The binder covers a patch of helices and loops on a predicted transcriptional regulator from the Terrabacteria group. The surface is rich in arginine, with exposed tyrosines, a proline, a threonine and an aspartate set among the positive charges.

Target sequence: MQTSPTTQVKLGLRIKDLREERGLSQYACAPLLKVSRTYLADLECGRRNVSLARLASIAEGFGITLEELFKGL

The binder is an antibody Fv, and it starts as: VH: QVQLQQSGPRLVRPSQTLSLTCAISGDSVSNEEMFGSWIRQSPSRGLEWLGRTGYKDDWYNDYAVSVKSRITVNPDTSRNQFTLQLNSVTPEDTALYYCARELDKYHSDYIDYWGQGTLVTVSS VL: QSALTQPASVSGSPGQSITISCTGTSSDIGYGVYVSWYQQHPDKAPKVLLYDVSNRPSGVSSRFSGSKSGNTASLTISGLQAEDQADYHCSSLTNSNEWVFGGGTKLTVL

Folding the sequences together gives this model.
């Protein structure tokens, strides 16, 4: 499935940056975001069309707002 | 108890499509905590993961780079099955093919159930 | 072609402990990349022994233990028994969701 590859790819890179800034592996990070490790890998690779509910959970897990999660997109 | 039962032809000619089917009992192919996967084994290359299908908000597939241009793995929810199609086969695709269930939980990523295996020979 | 390197064979006597190593690049088996181990008897499908480096699924004997240091994971089998004679495969799930496997180790129980 193809949504805009720029949006999904950019969001994936943003999530990866947020995780790496905190020194976390995908395995350590995934529970904080309440997703499986494989789901997080797919997100970072831009393979997911992510629901709003999951985006909210991701932002909450990083301790940021949805606006901050989308910064620079 | 989860069981995986394979079916499909054992002999395929070069340039044709290898097609195998895996039937699941004791779980659902749409279970979000699992993937259906295909893995093959040959004396020269050992175990090789080929690809998977899974349901996470929607259906998607993931394929090994080495076969990505030739492979399709599809779920069939009405029969609780998933399939392998590998196009344009050569003798190098001769192997023992397994379907498998991958668990996908927070800290539980492993392959817990394997089918019985199907030895597929690619020969003229 | 194996991303992970294992010794081709190891042997031991009943009652001894043996260790099988599994080594790869940091991207394939390094920090934050977890390892699983599979046992395969002749003409049988593989069976999981350990996941996430050292965790045993229900029904797997405590004689099987695992560890990982740097880019090397280890499977240790204590109290070696005749039925432990089998092939042993290590595997990891990379950060791009690809499984990579070792070349396998044939364990002979003398």
């Amino acid at each position: 499935m193809q949504t805009s590859p720029t949006t999904q790819v950019k969001l994936g890179l943003r999530i990866k940056d947020l995780r790496e800034e905190r020194g976390l592996s995908q395995y350590a990070c995934a529970p904080l975001l309440k997703v499986s490790r494989t789901y997080l890998a797919d997100l970072e690779c831009g393979r997911r069309n992510v629901s709003l509910a999951r985006l909210a959970s991701i932002a909450e897990g990083f301790g940021i707002t949805l606006e901050e999660l989308f910064k620079g997109l | 108890q989860v069981q995986l039962q394979q079916s499909g032809p054992r002999l395929v000619r070069p340039s044709q499509t290898l097609s195998l089917t895996c039937a699941i009992s004791g779980d659902s192919v749409s279970n979000e905590e699992m993937f259906g996967s295909w893995i093959r084994q040959s004396p020269s290359r050992g175990l090789e993961w080929l690809g998977r299908t899974g349901y996470k908000d929607d259906w998607y597939n993931d394929y090994a780079v080495s076969v990505k241009s030739r492979i399709t793995v599809n779920p069939d929810t009405s029969r609780n099955q998933f399939t392998l199609q590998l196009n344009s086969v050569t003798p190098e695709d001769t192997a023992l093919y397994y379907c498998a269930r991958e668990l996908d939980k927070y800290h539980s990523d492993y392959i817990d159930y394997w089918g019985q295996g199907t030895l597929v020979t690619v020969s003229s | 072609q194996s991303a992970l390197t294992q010794p081709a064979s190891v042997s031991g006597s009943p009652g001894q402990s043996i260790t099988i190593s599994c080594t790869g690049t940091s991207s394939d088996i390094g920090y934050g990349v977890y390892v699983s181990w599979y046992q395969q008897h002749p003409d049988k499908a593989p069976k999981v022994l350990l996941y996430d480096v050292s965790n045993r699924p229900s029904g797997v004997s405590s004689r099987f233990s695992g560890s990982k240091s740097g880019n090397t994971a280890s499977l240790t089998i204590s109290g070696l028994q005749a039925e432990d004679q089998a092939d042993y495969h290590c595997s990891s799930l990379t950060n791009s969701n690809e499984w990579v496997f070792g070349g396998g180790t044939k364990l002979t129980v003398l």

Residues are numbered sequentially along each chain, without an antibody numbering scheme. Every structure and binding outcome here is a computational prediction, and none comes from an assay.

In the starting model, heavy-chain CDR-H2 lies against target Y39, R48 and R54, while CDR-H3 reaches target Y27, P31 and the stretch from S36 to T38. Light-chain CDR-L3 also meets target R37 and T38, and CDR-L1 sits beside target Y27. Each trial edits the best design so far, called the parent, and is compared with it.

Trial 1 makes light-chain G32Q in CDR-L1 and scores about level with the parent. The glycine only grazes target S25 and Y27, and the glutamine finds no lasting partner. The longer side chain seems to add nothing, so the parent stays.

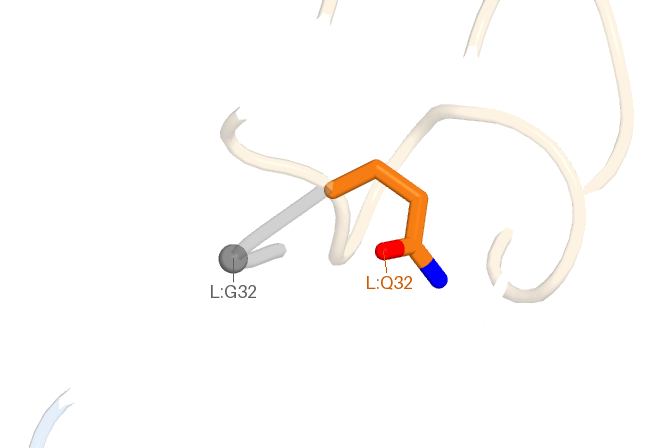
Light-chain G32Q, with the old binder laid onto the new pose, the old residue in gray and the new in orange; target residues, blue in these close-ups, are too distant to be drawn here. Each close-up shows one of several predicted models, with close polar atoms joined by dashes; only those that persist from model to model count as bonds in the text.

Trial 2 pairs heavy-chain H107V in CDR-H3 with light-chain G32W, and predicted affinity decreases. In the parent, the histidine rests against target Y27 and P31. The variant cannot be placed reliably on the target, so its contacts are unknown. Losing the histidine ring or crowding target Y27 with tryptophan could each be responsible, and neither edit is kept.

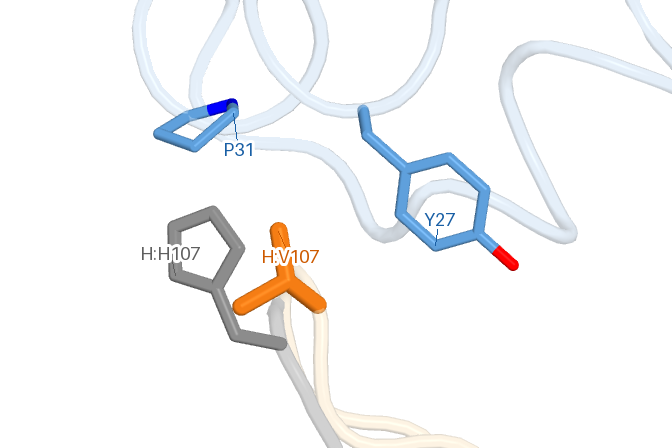
Heavy-chain H107V, with target Y27 and P31.

Trial 3 combines light-chain N95E and N97R in CDR-L3, and it scores far below the parent. Light-chain N95 originally touches target Q26 and makes a backbone hydrogen bond to it. Light-chain N97 hydrogen-bonds to target R37, D42 and the backbone of T38. The model gives no trustworthy arrangement for the variant. A long, positive arginine beside target R37 could plausibly disrupt that network, but the two edits cannot be separated. Both are dropped.

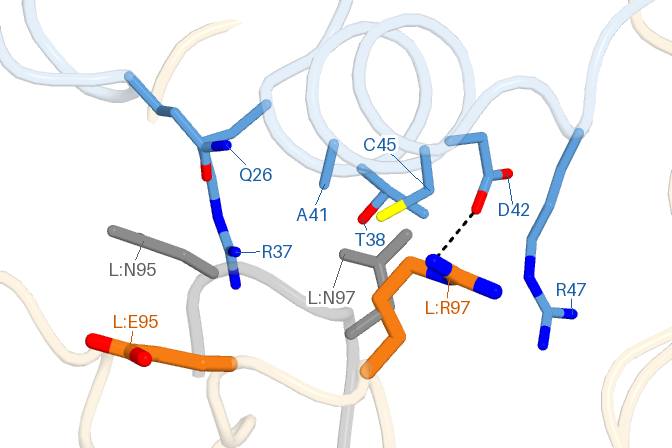
Light-chain N95E and N97R, with target Q26, R37, T38, D42 and R47 among the residues drawn.

Trial 4, heavy-chain F35M in CDR-H1, is inferior by the score. The phenylalanine lies against target T38, and with methionine the model no longer settles on a dependable complex. A rigid ring may fill this space better than a flexible chain does. The parent keeps its phenylalanine.

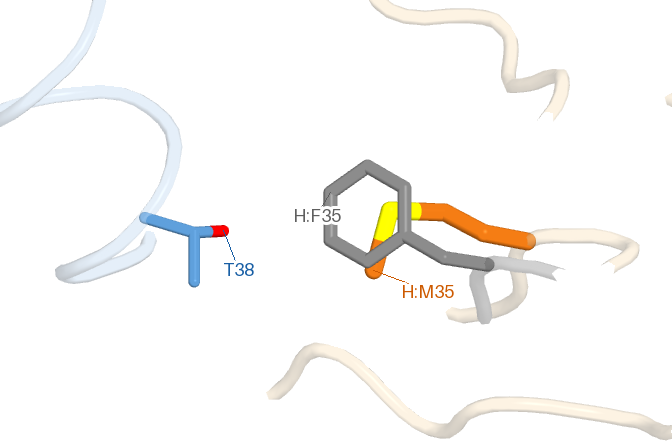
Heavy-chain F35M, with target T38.

Trial 5 makes heavy-chain D109S in CDR-H3 together with light-chain G32S, and predicted affinity increases. The heavy-chain aspartate gives up a salt bridge to target R37, leaving a serine that just brushes target T38. The light-chain serine forms a hydrogen bond to target Y27, and its neighbours, light-chain Y31 and V33, come to rest against the same tyrosine. A closer fit around that ring may outweigh the lost salt bridge, though neither edit can be credited alone. Both go into the new parent.

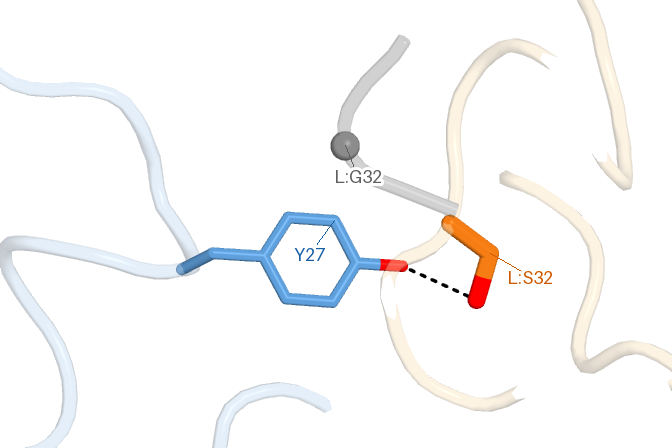
Light-chain G32S, with target Y27 and the old binder laid onto the new pose.

Trial 6, light-chain N95V, scores above the parent. By now the asparagine makes only glancing contact with target R37, whereas the valine's backbone hydrogen-bonds to it. Light-chain Y34 gains contact with target R37, and light-chain L93 with target T38. In exchange, target Y27 loses its contact with light-chain Y31 and its hydrogen bond to light-chain S32. Valine's side chain cannot form hydrogen bonds, so the benefit may come from how a branched, nonpolar residue shapes the loop. The edit is carried forward.

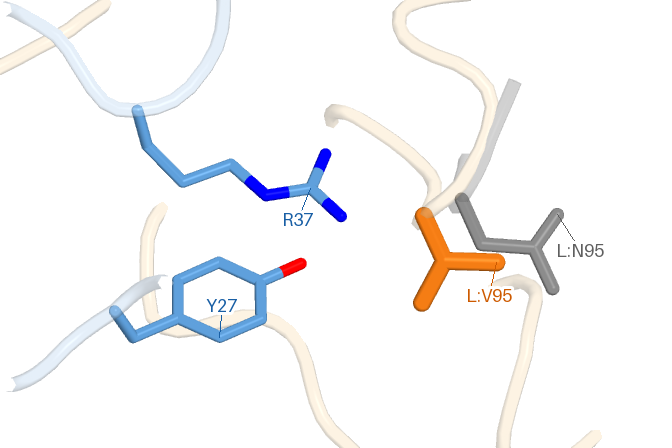
Light-chain N95V, with target Y27 and R37.

Trial 7 makes heavy-chain F35Y, and the design is more likely to bind, by the model. In this parent the phenylalanine only skims target T38. Tyrosine keeps the ring and adds a hydroxyl, forming hydrogen bonds to target T38 and R48. Heavy-chain Y60 also settles against target D42 and R47, while light-chain L93 leaves target T38. The ring probably holds the hydroxyl within reach of polar partners that phenylalanine cannot engage. This variant becomes the parent.

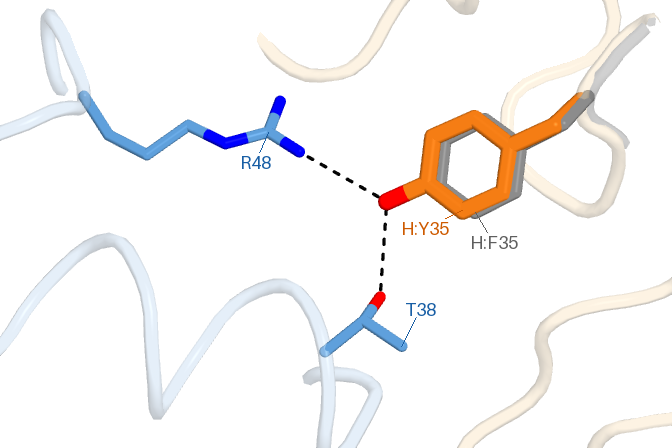
Heavy-chain F35Y, with target T38 and R48.

Trial 8, heavy-chain H107Y, leaves predicted affinity about the same. Histidine and tyrosine both lean on target P31. Flat rings commonly sit well against proline, and either appears adequate here. The parent retains histidine.

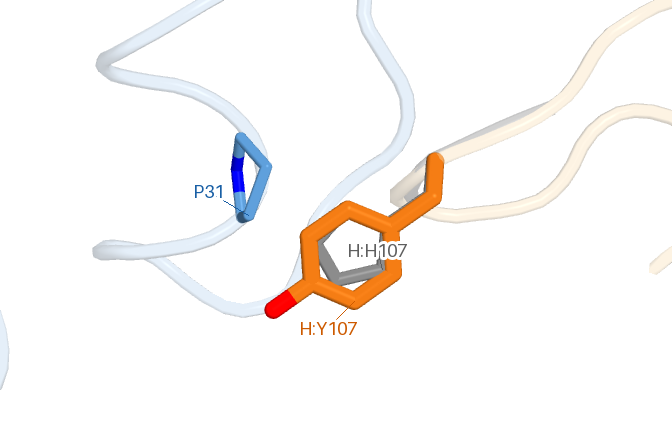
Heavy-chain H107Y, with target P31.

Trial 9 makes light-chain N97L, and predicted affinity decreases sharply. Leucine touches target T38 and A41, but it cannot reproduce the asparagine's hydrogen bonds to target R37, D42 and the T38 backbone. Heavy-chain H107 also loses target P31, and contacts gained by heavy-chain Y35 and K56 do not compensate. Because leucine and asparagine are similar in shape, the result points to the amide, which can both donate and accept hydrogen bonds between oppositely charged neighbours. Asparagine stays.

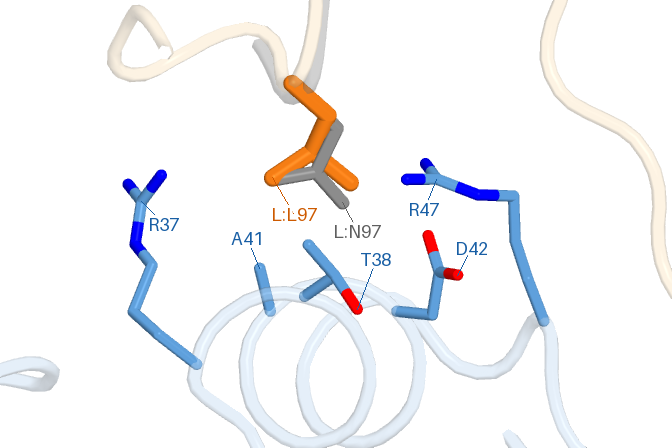
Light-chain N97L, with target R37, T38, A41, D42 and R47.

Trial 10, heavy-chain K56F in CDR-H2, scores below the parent. The lysine lies along target Y39 and R48, while the phenylalanine contacts target V35, Y39 and R54. Heavy-chain D58 gains a hydrogen bond to target N49, but target T38 loses its hydrogen bond to heavy-chain Y35 and its close fit with heavy-chain D104. Making room for the ring seems to disturb the centre of the interface, and the edit is set aside.

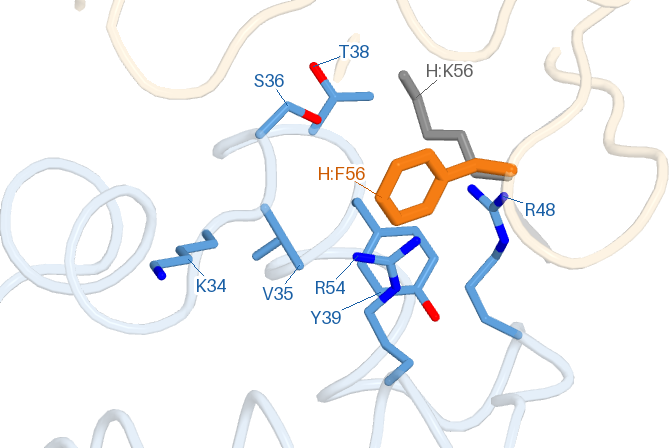
Heavy-chain K56F, with target residues including V35, T38, Y39, R48 and R54.

Trial 11 joins heavy-chain K56E with heavy-chain Y106D in CDR-H3, and the pair is far inferior by the score. In the parent, the lysine meets target Y39 and R48, and the tyrosine covers target P31, K34 and V35. The variant's placement is too uncertain to read contacts from. Acids might look suitable for a positive surface, but these probably sacrifice useful nonpolar contact. The share due to each edit is unknown, and the parent is unchanged.

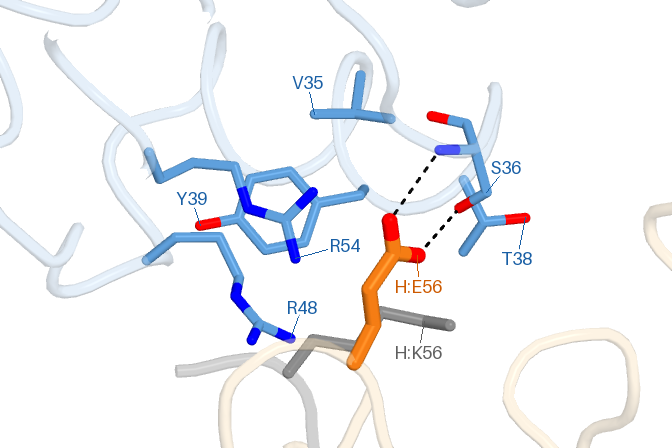
Heavy-chain K56E, with target V35, S36, T38, Y39, R48 and R54.

Trial 12, light-chain V95I, scores about the same as the parent. Isoleucine lightly touches target Y27 and R37. The valine's backbone hydrogen bond to target R37 is gone, as is the contact between light-chain Y34 and that arginine. Since these losses cost little, the branched, nonpolar character the two residues share may matter more than that particular bond. Valine remains.

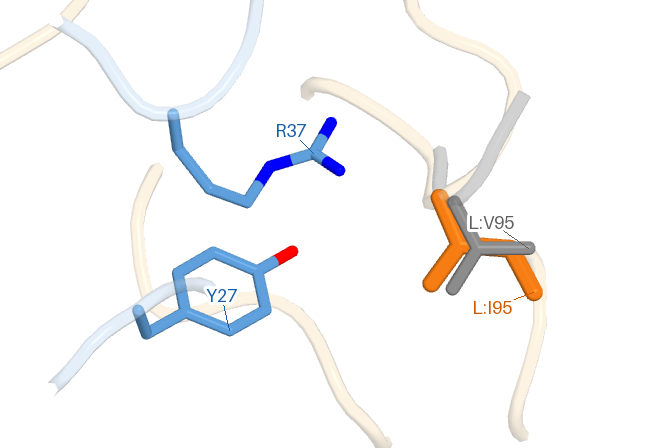
Light-chain V95I, with target Y27 and R37.

Trial 13 makes heavy-chain D58T in CDR-H2, giving a design that is less likely to bind, by the model. The aspartate sits at the fringe of target R48 and N49, and threonine keeps only a faint contact with the latter. Such marginal contacts do not explain the result, although a negative charge could help at a distance near the target's arginines. The aspartate is retained.

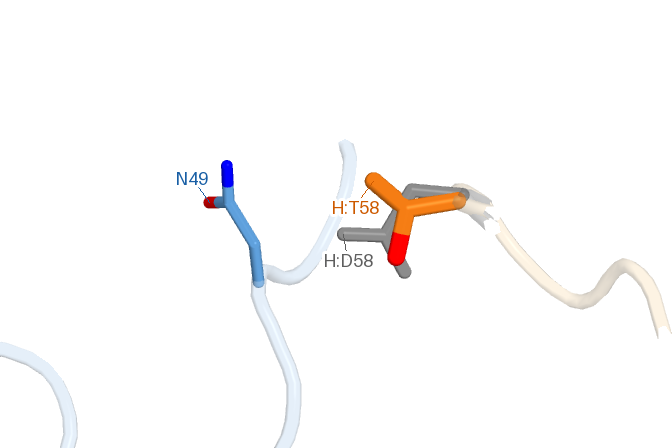
Heavy-chain D58T, with target N49.

Trial 14, heavy-chain Y106H, brings no clear change in predicted affinity. Histidine covers target P31, K34 and V35 as tyrosine does, and adds a hydrogen bond to the backbone of target K34. Having a ring over this patch appears to be what counts, with no evident benefit from the extra bond. The parent keeps tyrosine.

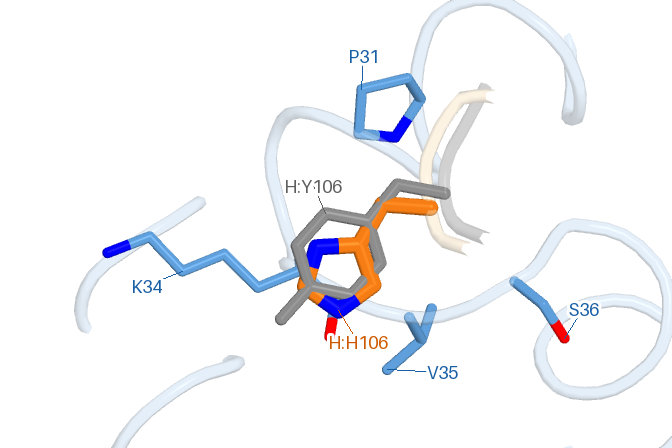
Heavy-chain Y106H, with target P31, K34, V35 and S36.

Trial 15 makes heavy-chain Y35S and scores far below the parent. The tyrosine's hydrogen bonds to target T38 and R48 vanish, and serine makes no consistent contact. Heavy-chain Y60 loses target D42 and R47, although light-chain L93 regains target T38. Serine has a hydroxyl too, but apparently lacks the reach and bulk to use it here. The edit is discarded.

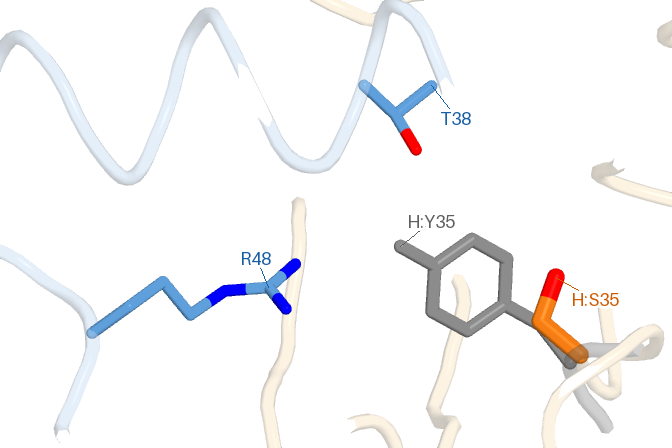
Heavy-chain Y35S, with target T38 and R48.

Trial 16 combines heavy-chain Y60E in CDR-H2 with light-chain V33D in CDR-L1, and predicted affinity decreases greatly. The tyrosine spans target D42, R47 and R48, whereas glutamate reaches only R48, forming a salt bridge. The light-chain valine rests on target Y27, and the aspartate that replaces it has no stable partner. Hydrogen bonds also disappear between heavy-chain Y35 and target T38, and between the backbone of light-chain T94 and V95 and target R37. The new salt bridge seems a poor trade for these losses, though either edit could be the main cause. Neither is kept.

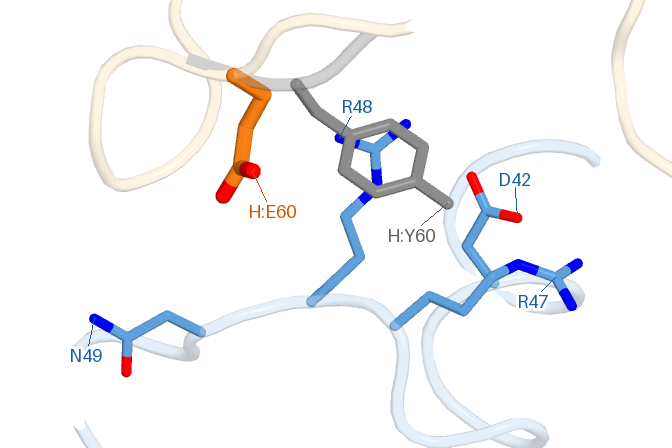
Heavy-chain Y60E, with target D42, R47, R48 and N49.

Trial 17, heavy-chain E32R in CDR-H1, is far inferior by the score. The glutamate forms a salt bridge with target R54, while arginine holds no lasting contact with the target. Heavy-chain D57 also loses its hydrogen bonds and close contact with target S51. Reversing the charge likely turns attraction into repulsion and unsettles the neighbouring loop. Glutamate stays.

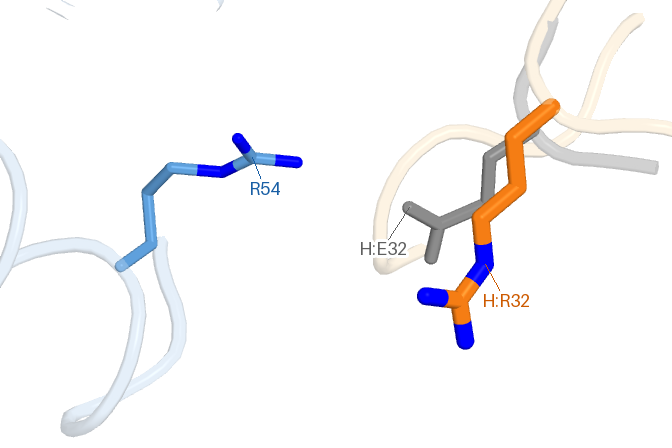
Heavy-chain E32R, with target R54.

The best design overall is the one from trial 7, which scores far above the start and has a confidently predicted interface. It carries heavy-chain F35Y and D109S, with light-chain G32S and N95V.

Its sequence is: VH: QVQLQQSGPRLVRPSQTLSLTCAISGDSVSNEEMYGSWIRQSPSRGLEWLGRTGYKDDWYNDYAVSVKSRITVNPDTSRNQFTLQLNSVTPEDTALYYCARELDKYHSSYIDYWGQGTLVTVSS VL: QSALTQPASVSGSPGQSITISCTGTSSDIGYSVYVSWYQQHPDKAPKVLLYDVSNRPSGVSSRFSGSKSGNTASLTISGLQAEDQADYHCSSLTVSNEWVFGGGTKLTVL

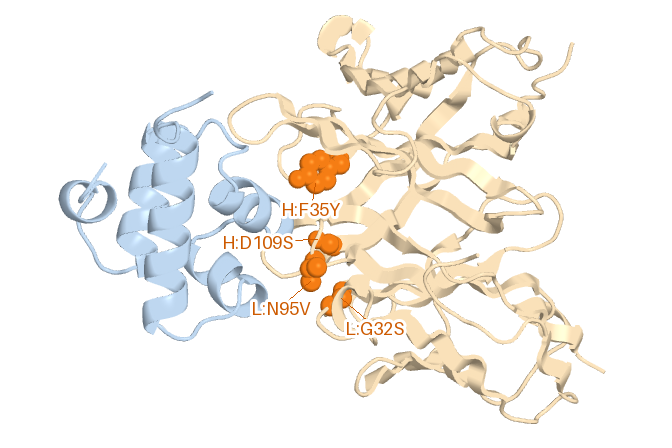
The whole final complex, with the target in pale blue, the binder in pale orange and the side chains that differ from the start as orange spheres.

For this target, the predictions favor well-placed polar groups around target T38. Light-chain position 97 is best served by asparagine, which links target R37, D42 and the T38 backbone. Heavy-chain position 35 prefers tyrosine, whose ring carries a hydroxyl out to target T38 and R48. Heavy-chain D104 also hydrogen-bonds in this region, though no trial tests it.

Around that centre, the predictions favor side chains that cover the surface. Tyrosine or histidine suits heavy-chain positions 106 and 107 over target P31, and valine or isoleucine suits light-chain position 95. Lysine is preferred to phenylalanine at heavy-chain position 56. Heavy-chain Y60 and light-chain V33 look worth keeping, as do the serines at heavy-chain 109 and light-chain 32, although the evidence for these comes from paired edits.

Negative charge is favored near the target's stretch from R48 to R54, where heavy-chain E32 and the untested D57 pair with target R54 and heavy-chain D58 sits at the edge. The predictions argue against removing or reversing those charges, against shrinking heavy-chain Y35 or making light-chain N97 nonpolar, and against replacing well-fitted side chains with acids simply because the target is positive.